Scientist: How does an antibody grip a site where greasy helical side chains sit beside lysines and asparagines? The target is a Paenibacillus CPBP family intramembrane metalloprotease: MSISSHFLDPPSVHKTQTPIMIVYAVLFSPIFEELICRKLILNQLNKHTNNNISITISALVFSVLHFDLTGFLGYVFLGIVWGYYYKKSNSIFVPILSHFLFNYFIILTQSVKG

The starting Fv, numbered sequentially along each chain, is: VH: EVQLVQSGAEVKKPGASVKVSCKASGYLFGFYDIYWVRQAPGQGLEWIGEIFPLFGVPNFNEKFKSRATLTVDTSTSTAYLELSSLRSEDTAVYYCAREGLETYWGQGTLVTVSS VL: DIQMTQSPSSLSASVGDRVTITCKASQNIDDFLAWFQQKPGKAPKGLIRSADTLESGVPSRFSGSGSGTDFTLTISSLQPEDFATYYCQQFYNQPLTFGQGTKVEIK

Structure prediction before any mutation:
């Protein structure tokens, strides 16, 4: 996803923080990322393999789609956590809200430091 | 208040098809899976499949995959189960359900398949 | 497919009794198990999700426990409205599968 490196990443690390980019990173990016990685990918994998393998592969795809080798393991961890709670709750809103709050707190900590 | 309202009972002959509707209200229809489950008289529950309305992509129990079709109409917030090549053993109450943190079920639709 | 086996298939109990129903999975399903209640002529109703988490509006006399392959539904003090059939259901892998049911009857 060629635009993904600029719109899927939180804007905190790689670009000037305009109000529109902050809204995208905190609100819309979690919605799209969770729908793709959980509803589309994890669910389709779960048709063919066990839950733990499905969560893990979905988390790897989540990490790869961020195009950031230095953050790879961090994204894998977040993808596993959000995939696990997606499955446990059977609700896409649980990982969306969690992802939203995570991105919100990241932006806040950068504002306080900055 | 979340509600799932299903279409009325149907009587069909073997070899025919049936299409059961499930109209949803009270929540964001696109963002919750709709499951279909059936229960033959005096029997337990059997999962037929599910559909995520936003994508319109179904998943099926392999037992039903060749005969079942799951669709949605997002403009009317309605899910549909169509089951073809009906047999007498398909006689059952068919339920739609929405899962999530809370589970909601339709009232059930009796489909009777008899000669 | 993951097979879910409930026991007992039926039981008789009096109001106030503690009732225990077990559910066994044919393989590890972690805690991805739900419990449903069904009264005659009615749709099932969700009781417990993730083995031990009560759905909203479910009385606190219901509780669930277990993980892996062995799970338990407990009703601490049976009430008249609790006479029903109870089903467990795994959501670890597709296809989703249910136990055969446990009918709880008045003694």
């Amino acid at each position: 996803m060629s635009i993904s490196s600029h719109f899927l990443d939180p804007p905190s690390v790689h670009k000037t923080q305009t109000p529109i980019m902050i809204v995208y990173a905190v609100l819309f990016s979690p919605i799209f990322e969770e729908l793709i990685c959980r509803k589309l990918i994890l669910n389709q994998l779960n048709k063919h393999t066990n839950n733990n393998i499905s969560i893990t592969i979905s988390a790897l795809v989540f990490s790869v789609l961020h195009f950031d080798l230095t953050g790879f393991l961090g994204y894998v961890f977040l993808g596993i956590v959000w995939g696990y709670y997606y499955k446990k709750s059977n609700s896409i809103f649980v990982p969306i809200l969690s992802h939203f709050l995570f991105n919100y707190f990241i932006i806040l900590t950068q504002s306080v430091k900055g | 208040e979340v509600q799932l309202v299903q279409s009325g009972a149907e009587v069909k002959k073997p070899g025919a098809s049936v299409k059961v509707s499930c109209k949803a209200s009270g929540y964001l229809f696109g963002f919750y899976d709709i499951y279909w489950v059936r229960q033959a008289p005096g029997q337990g529950l059997e999962w037929i499949g599910e559909i995520f309305p936003l994508f319109g992509v179904p998943n099926f129990n392999e037992k039903f995959k060749s005969r079942a079709t799951l669709t949605v109409d997002t403009s009317t917030s309605t899910a549909y189960l169509e089951l073809s090549s009906l047999r007498s053993e398909d006689t059952a109450v068919y339920y739609c359900a929405r899962e999530g943190l809370e589970t909601y079920w339709g009232q059930g639709t009796l489909v009777t398949v008899s000669s | 497919d993951i097979q879910m086996t409930q026991s007992p298939s039926s039981l008789s109990a009096s109001v106030g009794d503690r009732v225990t129903i077990t559910c066994k999975a044919s393989q590890n399903i972690d805690d991805f198990l739900a419990w449903f209640q069904q009264k005659p002529g009615k749709a099932p109703k969700g009781l417990i999700r993730s083995a031990d988490t009560l759905e909203s509006g479910v009385p606190s006399r219901f509780s669930g426990s277990g993980s892996g392959t062995d799970f338990t539904l407990t009703i601490s003090s049976l009430q008249p409205e609790d006479f029903a059939t109870y089903y467990c259901q795994q959501f670890y892998n597709q296809p989703l599968t249910f136990g055969q049911g446990t009918k709880v009857e008045i003694k």

Colleague: It needs both nonpolar packing and polar partners. Heavy-chain aromatics cover target L35 and F93, while the light chain meets target N51, K87 and K88. Residues without a chain label are the target's. Every structure and binding outcome here is computed, not measured.

Scientist: Heavy-chain F55Y/G100T binds about as well as the start. True or false?

Colleague: True, as predicted, so the start remains the current lead. Heavy-chain Y55 gains a hydrogen bond to the L35 backbone but loses packing against L40, perhaps an even trade. Heavy-chain T100, like the glycine, only grazes the target.

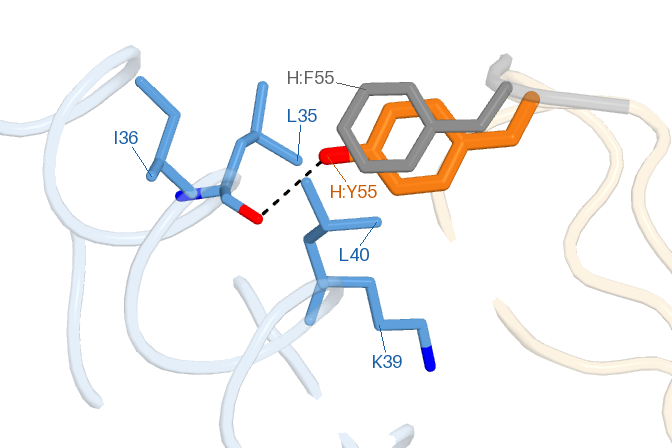
Heavy-chain F55Y near target L35, I36, K39 and L40, with the old side chain gray, the new orange and the target blue. Each close-up shows one of several predicted models, with close polar atoms joined by dashes; the text counts only contacts that most of the models share.

Scientist: Does heavy-chain L54R/F55Y with light-chain Y92R weaken the interaction?

Colleague: Yes, predicted binding is far weaker, with no reliable pose. Heavy-chain L54 normally rests on L35, and light-chain Y92 on N50 and N51. Arginines may suit neither the greasy patch nor the nearby lysines.

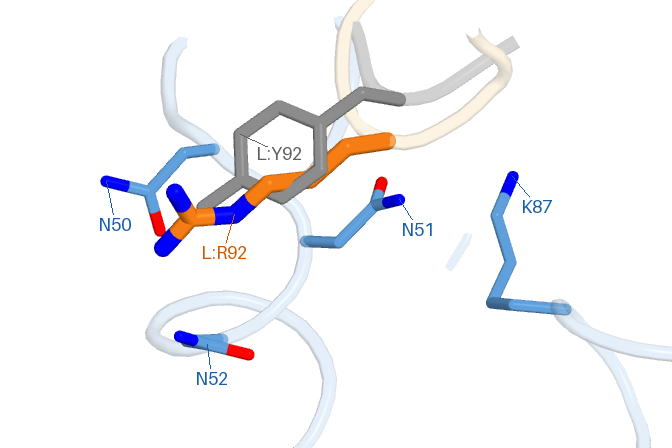
Light-chain Y92R near target N50, N51, N52 and K87.

Scientist: What's the verdict on heavy-chain F31T with light-chain F91Y?

Colleague: Unfavourable, with much weaker modelled binding and an uncertain placement. Threonine is probably too small to cover L35, I92 and F93 as heavy-chain F31 does, though the added light-chain hydroxyl near K88 could also matter.

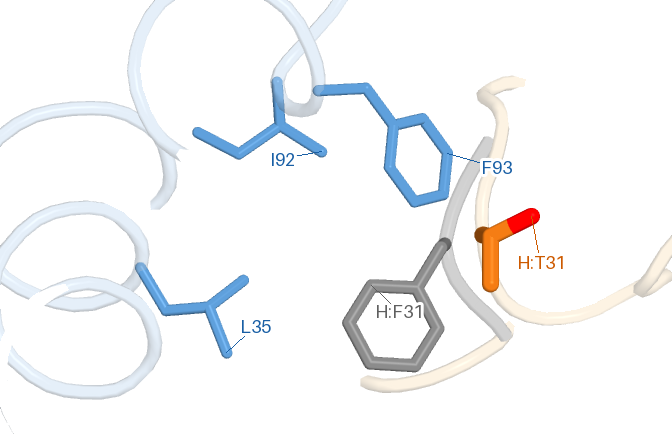
Heavy-chain F31T near target L35, I92 and F93.

Scientist: Does heavy-chain F52H with light-chain F32L make the association less stable?

Colleague: Yes, it is predicted to be less stable, and no clear pose emerges. Heavy-chain F52 lies against L35 and K39, and light-chain F32 against N51, Y84, K87 and K88. A polar ring and a smaller aliphatic group may cover these surfaces poorly.

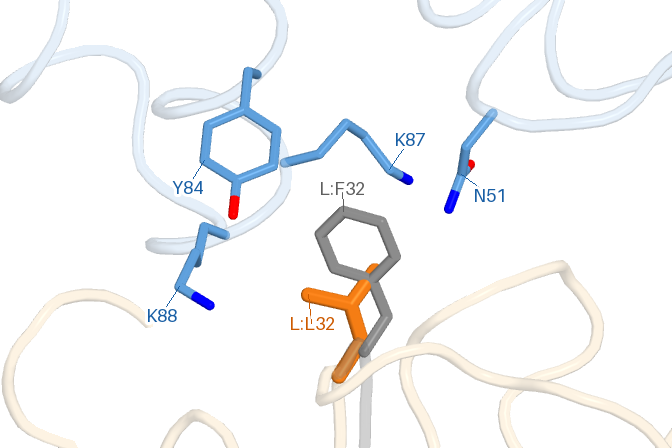
Light-chain F32L near target N51, Y84, K87 and K88.

Scientist: What is the net effect of heavy-chain F31W/Y32R with light-chain F32W?

Colleague: A predicted gain, making this candidate the current lead. Light-chain W32 gives up K88 but reaches I55 and hydrogen-bonds to N52, a bond phenylalanine's ring cannot donate. Heavy-chain W31 exchanges I92 for I31, while heavy-chain R32 stays against F93. The larger rings plausibly help, but no change is isolated.

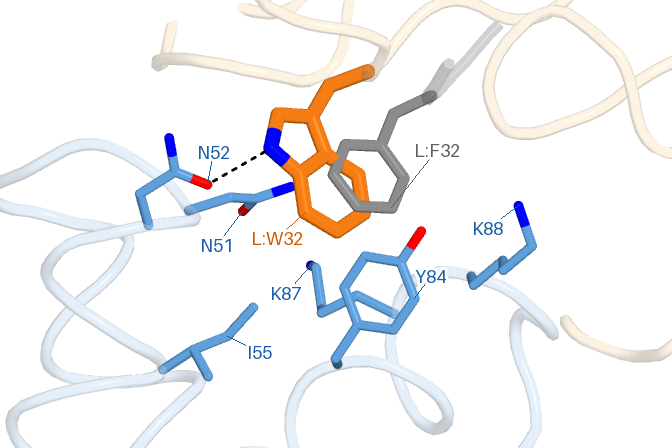
Light-chain F32W near target N51, N52, I55 and Y84.

Scientist: Does heavy-chain F52M/G100N disrupt the association?

Colleague: Yes, modelled binding weakens. Heavy-chain M52 keeps K39 but loses L35, and heavy-chain N100 lacks the backbone hydrogen bonds that glycine makes to N90 in the current lead. Either loss could be responsible.

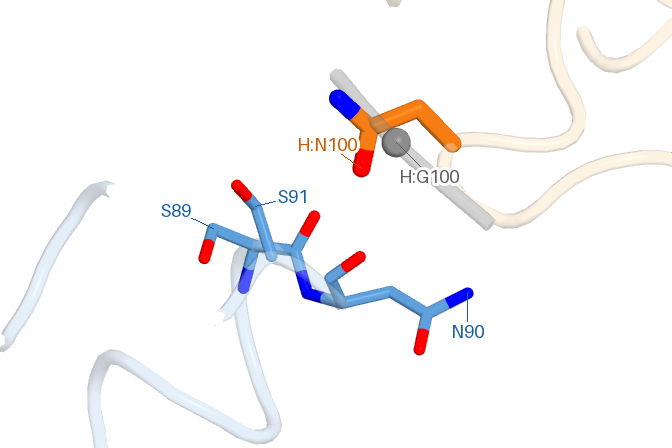
Heavy-chain G100N near target S89, N90 and S91.

Scientist: Heavy-chain F52Y with light-chain Y92V roughly matches the current lead. True or false?

Colleague: False; it is predicted to bind far worse. The changes add a hydroxyl near L35 and K39 and remove a ring lying on N50. Without a trustworthy pose, the cause stays open.

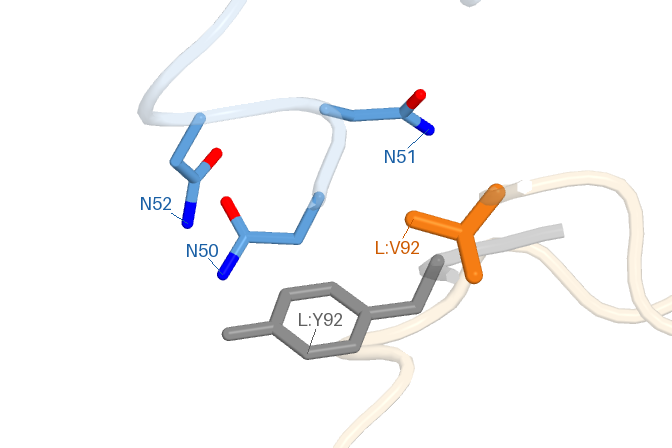
Light-chain Y92V near target N50, N51 and N52.

Scientist: Does heavy-chain N59M with light-chain R49I/Y92F weaken the interaction?

Colleague: Yes, severely in the prediction, which settles on no dependable arrangement. Light-chain R49, a framework residue, hydrogen-bonds to the K87 and K88 backbone, and light-chain Y92 to N50. Their nonpolar replacements cannot do this, which may outweigh the heavy-chain change beside K47.

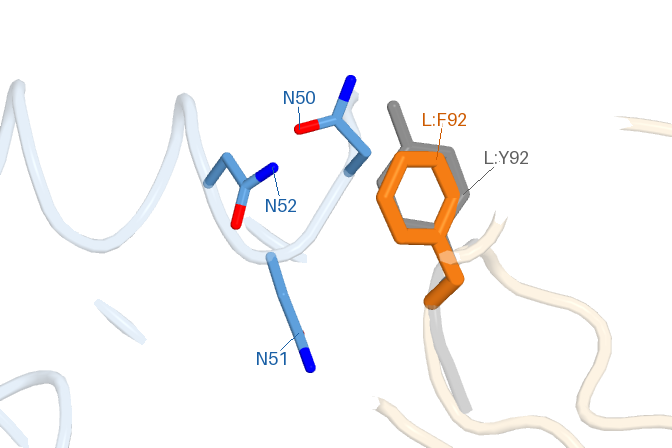
Light-chain Y92F laid onto the earlier pose, near target N50, N51 and N52.

Scientist: What's the verdict on heavy-chain F55L/L101Y with light-chain Q94E?

Colleague: Unfavourable, with far weaker computed binding. Heavy-chain L55 retains only L40, losing L35 and K39, while heavy-chain Y101 adds V94 to its S89 contact. Light-chain E94 remains peripheral. These contacts alone don't establish why the drop is so large.

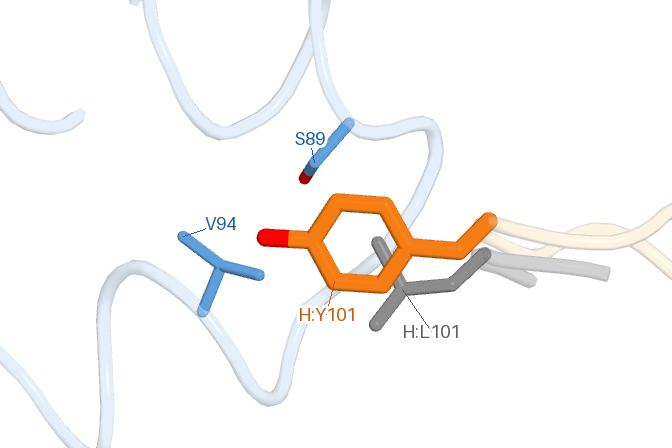
Heavy-chain L101Y near target S89 and V94.

Scientist: Does heavy-chain D33F with light-chain W32F make the association less stable?

Colleague: Yes, much less stable, as modelled. Heavy-chain F33 trades the K39 salt bridge for packing, and light-chain F32 loses N52, I55 and Y84. The pose shifts and heavy-chain E50 pairs with K39 instead, apparently without making up the loss.

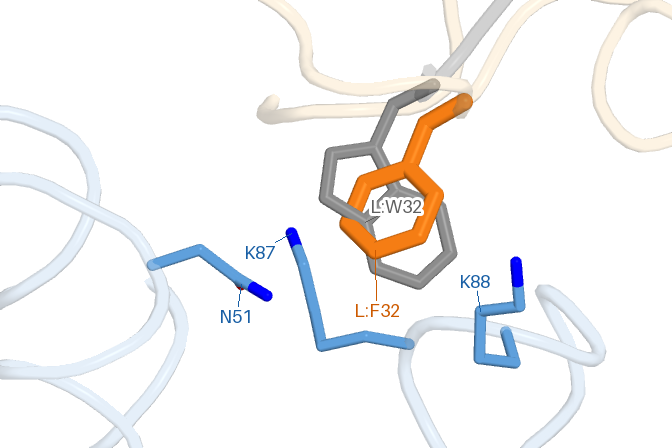
Light-chain W32F near target N51, K87 and K88, with the old binder laid onto the new pose.

Scientist: What is the net effect of heavy-chain R32Y/E99M?

Colleague: A gain in predicted binding, and both changes carry forward. The restored heavy-chain Y32 still touches F93. Heavy-chain M99 gives up a K39 salt bridge and bonds to N90 through its backbone. The contacts don't explain the gain; perhaps fewer charges make shedding water cheaper.

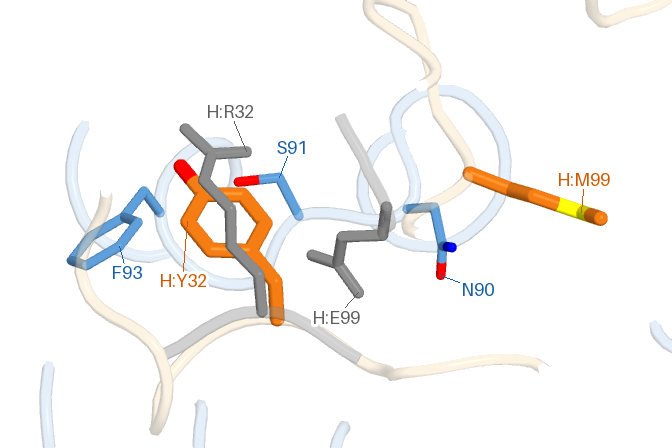
Heavy-chain R32Y/E99M near target N90, S91 and F93, with the old binder laid onto the new pose.

Scientist: Does heavy-chain G100R/L101G disrupt the association?

Colleague: Yes, the predicted disruption is large, leaving no credible pose. This stretch of CDR-H3 runs beside S89 and N90. Arginine may crowd it, while removing the leucine takes away its packing against S89.

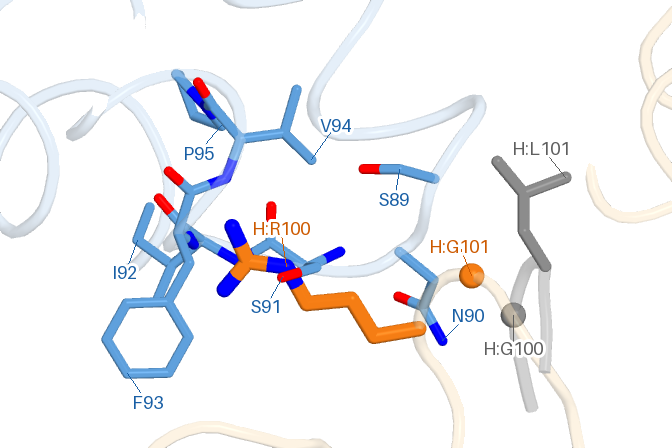
Heavy-chain G100R/L101G laid onto the earlier pose, near target S89 through P95.

Scientist: Light-chain W32D/S50Y and the current lead bind about equally. True or false?

Colleague: False; expected binding is far worse, and the geometry is unresolved. Aspartate probably cannot replace tryptophan's broad contact with N51, I55, Y84 and K87, and tyrosine may be too bulky where serine meets K88.

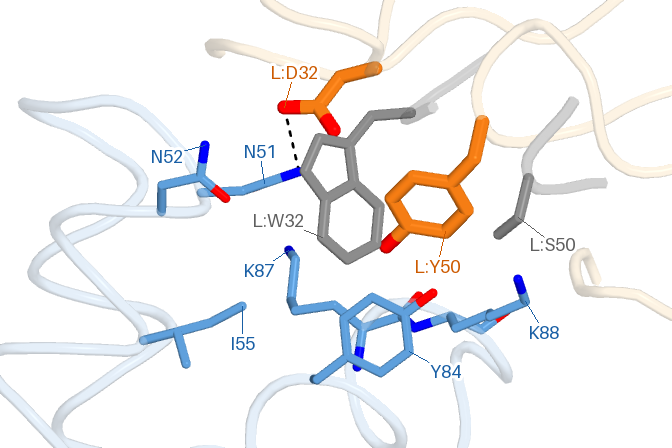
Light-chain W32D/S50Y near target N51, I55, Y84, K87 and K88.

Scientist: Does light-chain R49D/F91Y/Q94S weaken the interaction?

Colleague: Yes, greatly, according to the prediction. Light-chain D49 makes no lasting contact, forfeiting the bonds to the K87 and K88 backbone. Light-chain Y91 keeps its backbone bond to N51 and light-chain S94 stays marginal, so losing the arginine is the likeliest cause.

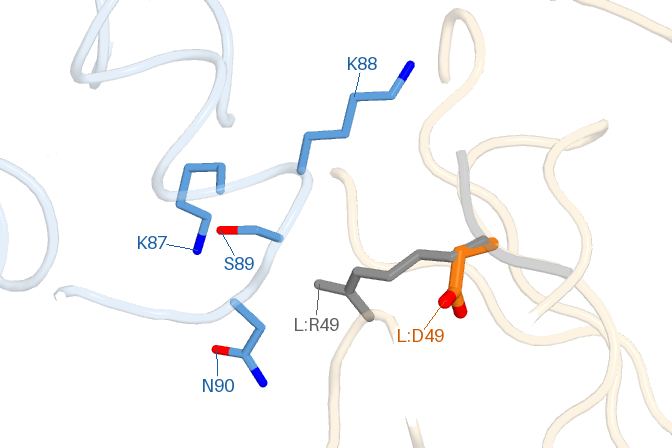
Light-chain R49D near target K87, K88, S89 and N90.

Scientist: What's the verdict on heavy-chain L54F with light-chain S50R?

Colleague: Strongly unfavourable for modelled binding. Heavy-chain F54 still meets L35 and light-chain R50 still meets K88, so the contacts offer no explanation. Extra bulk or repulsion between arginine and lysine is possible.

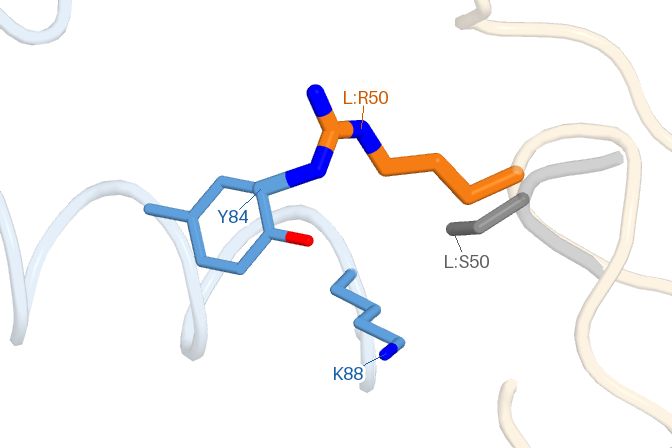
Light-chain S50R near target Y84 and K88.

Scientist: Does heavy-chain W31Y with light-chain W32F make the association less stable?

Colleague: Yes, computed stability falls sharply. Heavy-chain Y31 keeps the same partners, but light-chain F32 loses I55 and N52, and light-chain R49 loses its bonds to the target backbone. New contacts, including a salt bridge from light-chain D31 to K88, apparently don't compensate.

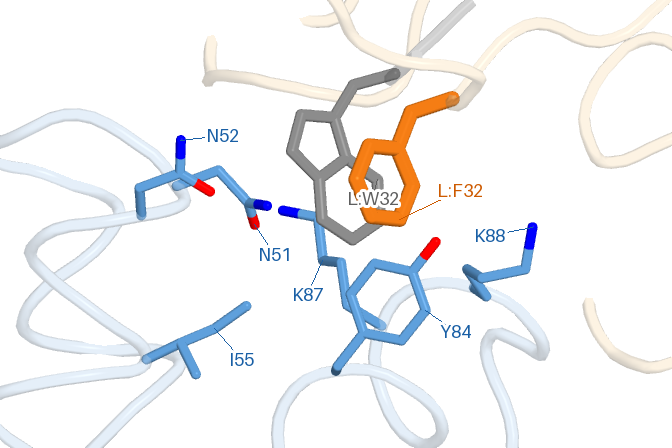
Light-chain W32F near target N51, N52, I55 and Y84.

Scientist: What is the net effect of heavy-chain F55L/L101I?

Colleague: Essentially none is predicted, so the current lead stays. Heavy-chain L55 again loses L35 and K39, and heavy-chain I101 preserves the S89 contact. That suggests the earlier loss involving heavy-chain F55L owes more to heavy-chain L101Y or light-chain Q94E.

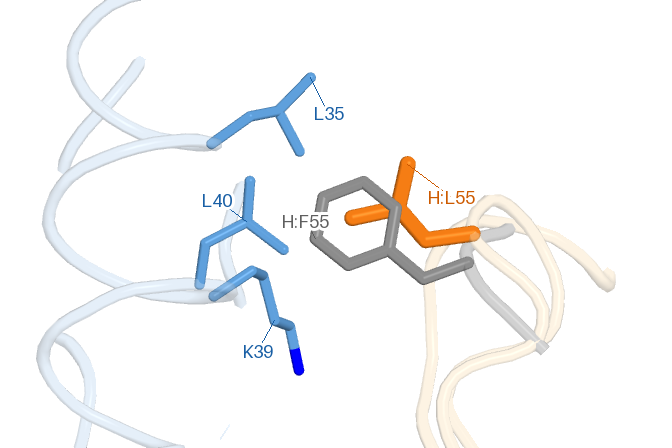
Heavy-chain F55L near target L35, K39 and L40.

Scientist: Does light-chain D30T/Y92D disrupt the association?

Colleague: No, predicted association improves, and both changes are kept. Light-chain T30 preserves the hydrogen bond to N52. Light-chain D92 loses tyrosine's hydrogen bond to N50 but adds one to the N51 backbone, and its own backbone bonds to N46. A short acceptor may fit this asparagine-rich surface better, though either change could contribute.

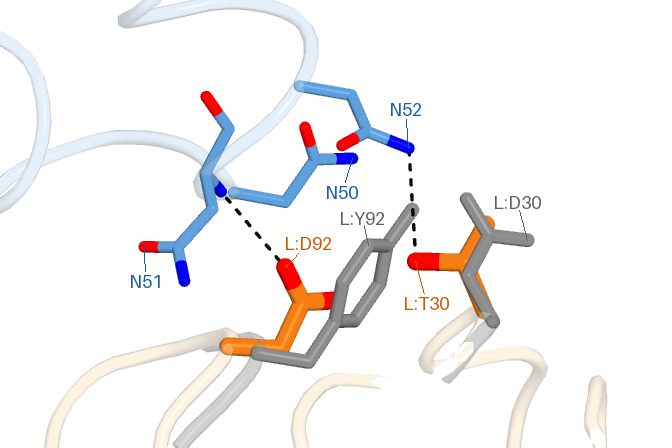
Light-chain D30T/Y92D near target N50, N51 and N52.

Scientist: Which design is best overall?

Colleague: That candidate, predicted to bind far better than the start, with a confidently modelled interface. It carries heavy-chain F31W/E99M and light-chain D30T/F32W/Y92D: VH: EVQLVQSGAEVKKPGASVKVSCKASGYLFGWYDIYWVRQAPGQGLEWIGEIFPLFGVPNFNEKFKSRATLTVDTSTSTAYLELSSLRSEDTAVYYCARMGLETYWGQGTLVTVSS VL: DIQMTQSPSSLSASVGDRVTITCKASQNITDWLAWFQQKPGKAPKGLIRSADTLESGVPSRFSGSGSGTDFTLTISSLQPEDFATYYCQQFDNQPLTFGQGTKVEIK

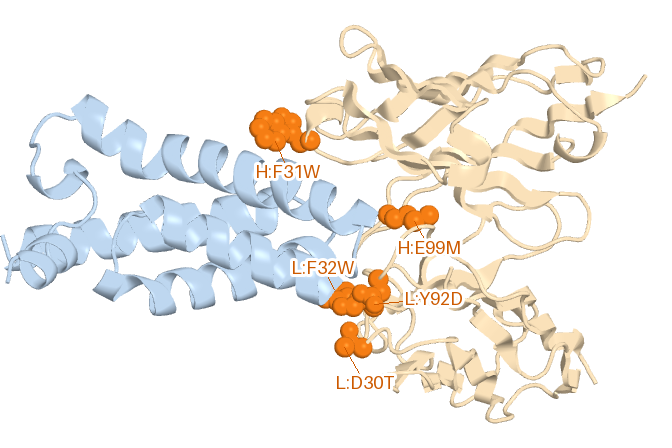
The final complex, with the target pale blue, the binder pale orange and side chains that differ from the start as orange spheres.

Scientist: So what does this target want from a binder?

Colleague: The predictions favour nonpolar cover over L35, I92 and F93, supplied by heavy-chain W31, F52 and L54, with heavy-chain D33 pairing with K39. Beside S89 and N90, they favour an uncharged heavy-chain stretch: M99, a small residue at 100 and an aliphatic one at 101. Heavy-chain position 55 appears more forgiving.

On the light chain, they favour W32 for broad packing plus a hydrogen bond, R49 as a donor to the target backbone, and short polar side chains at 30 and 92. Since the changes come in groups, each preference is an inference. The apparent things to avoid are shrinking either tryptophan, removing heavy-chain D33 or light-chain R49, and adding bulk or positive charge at heavy-chain 54 and 100 or light-chain 50.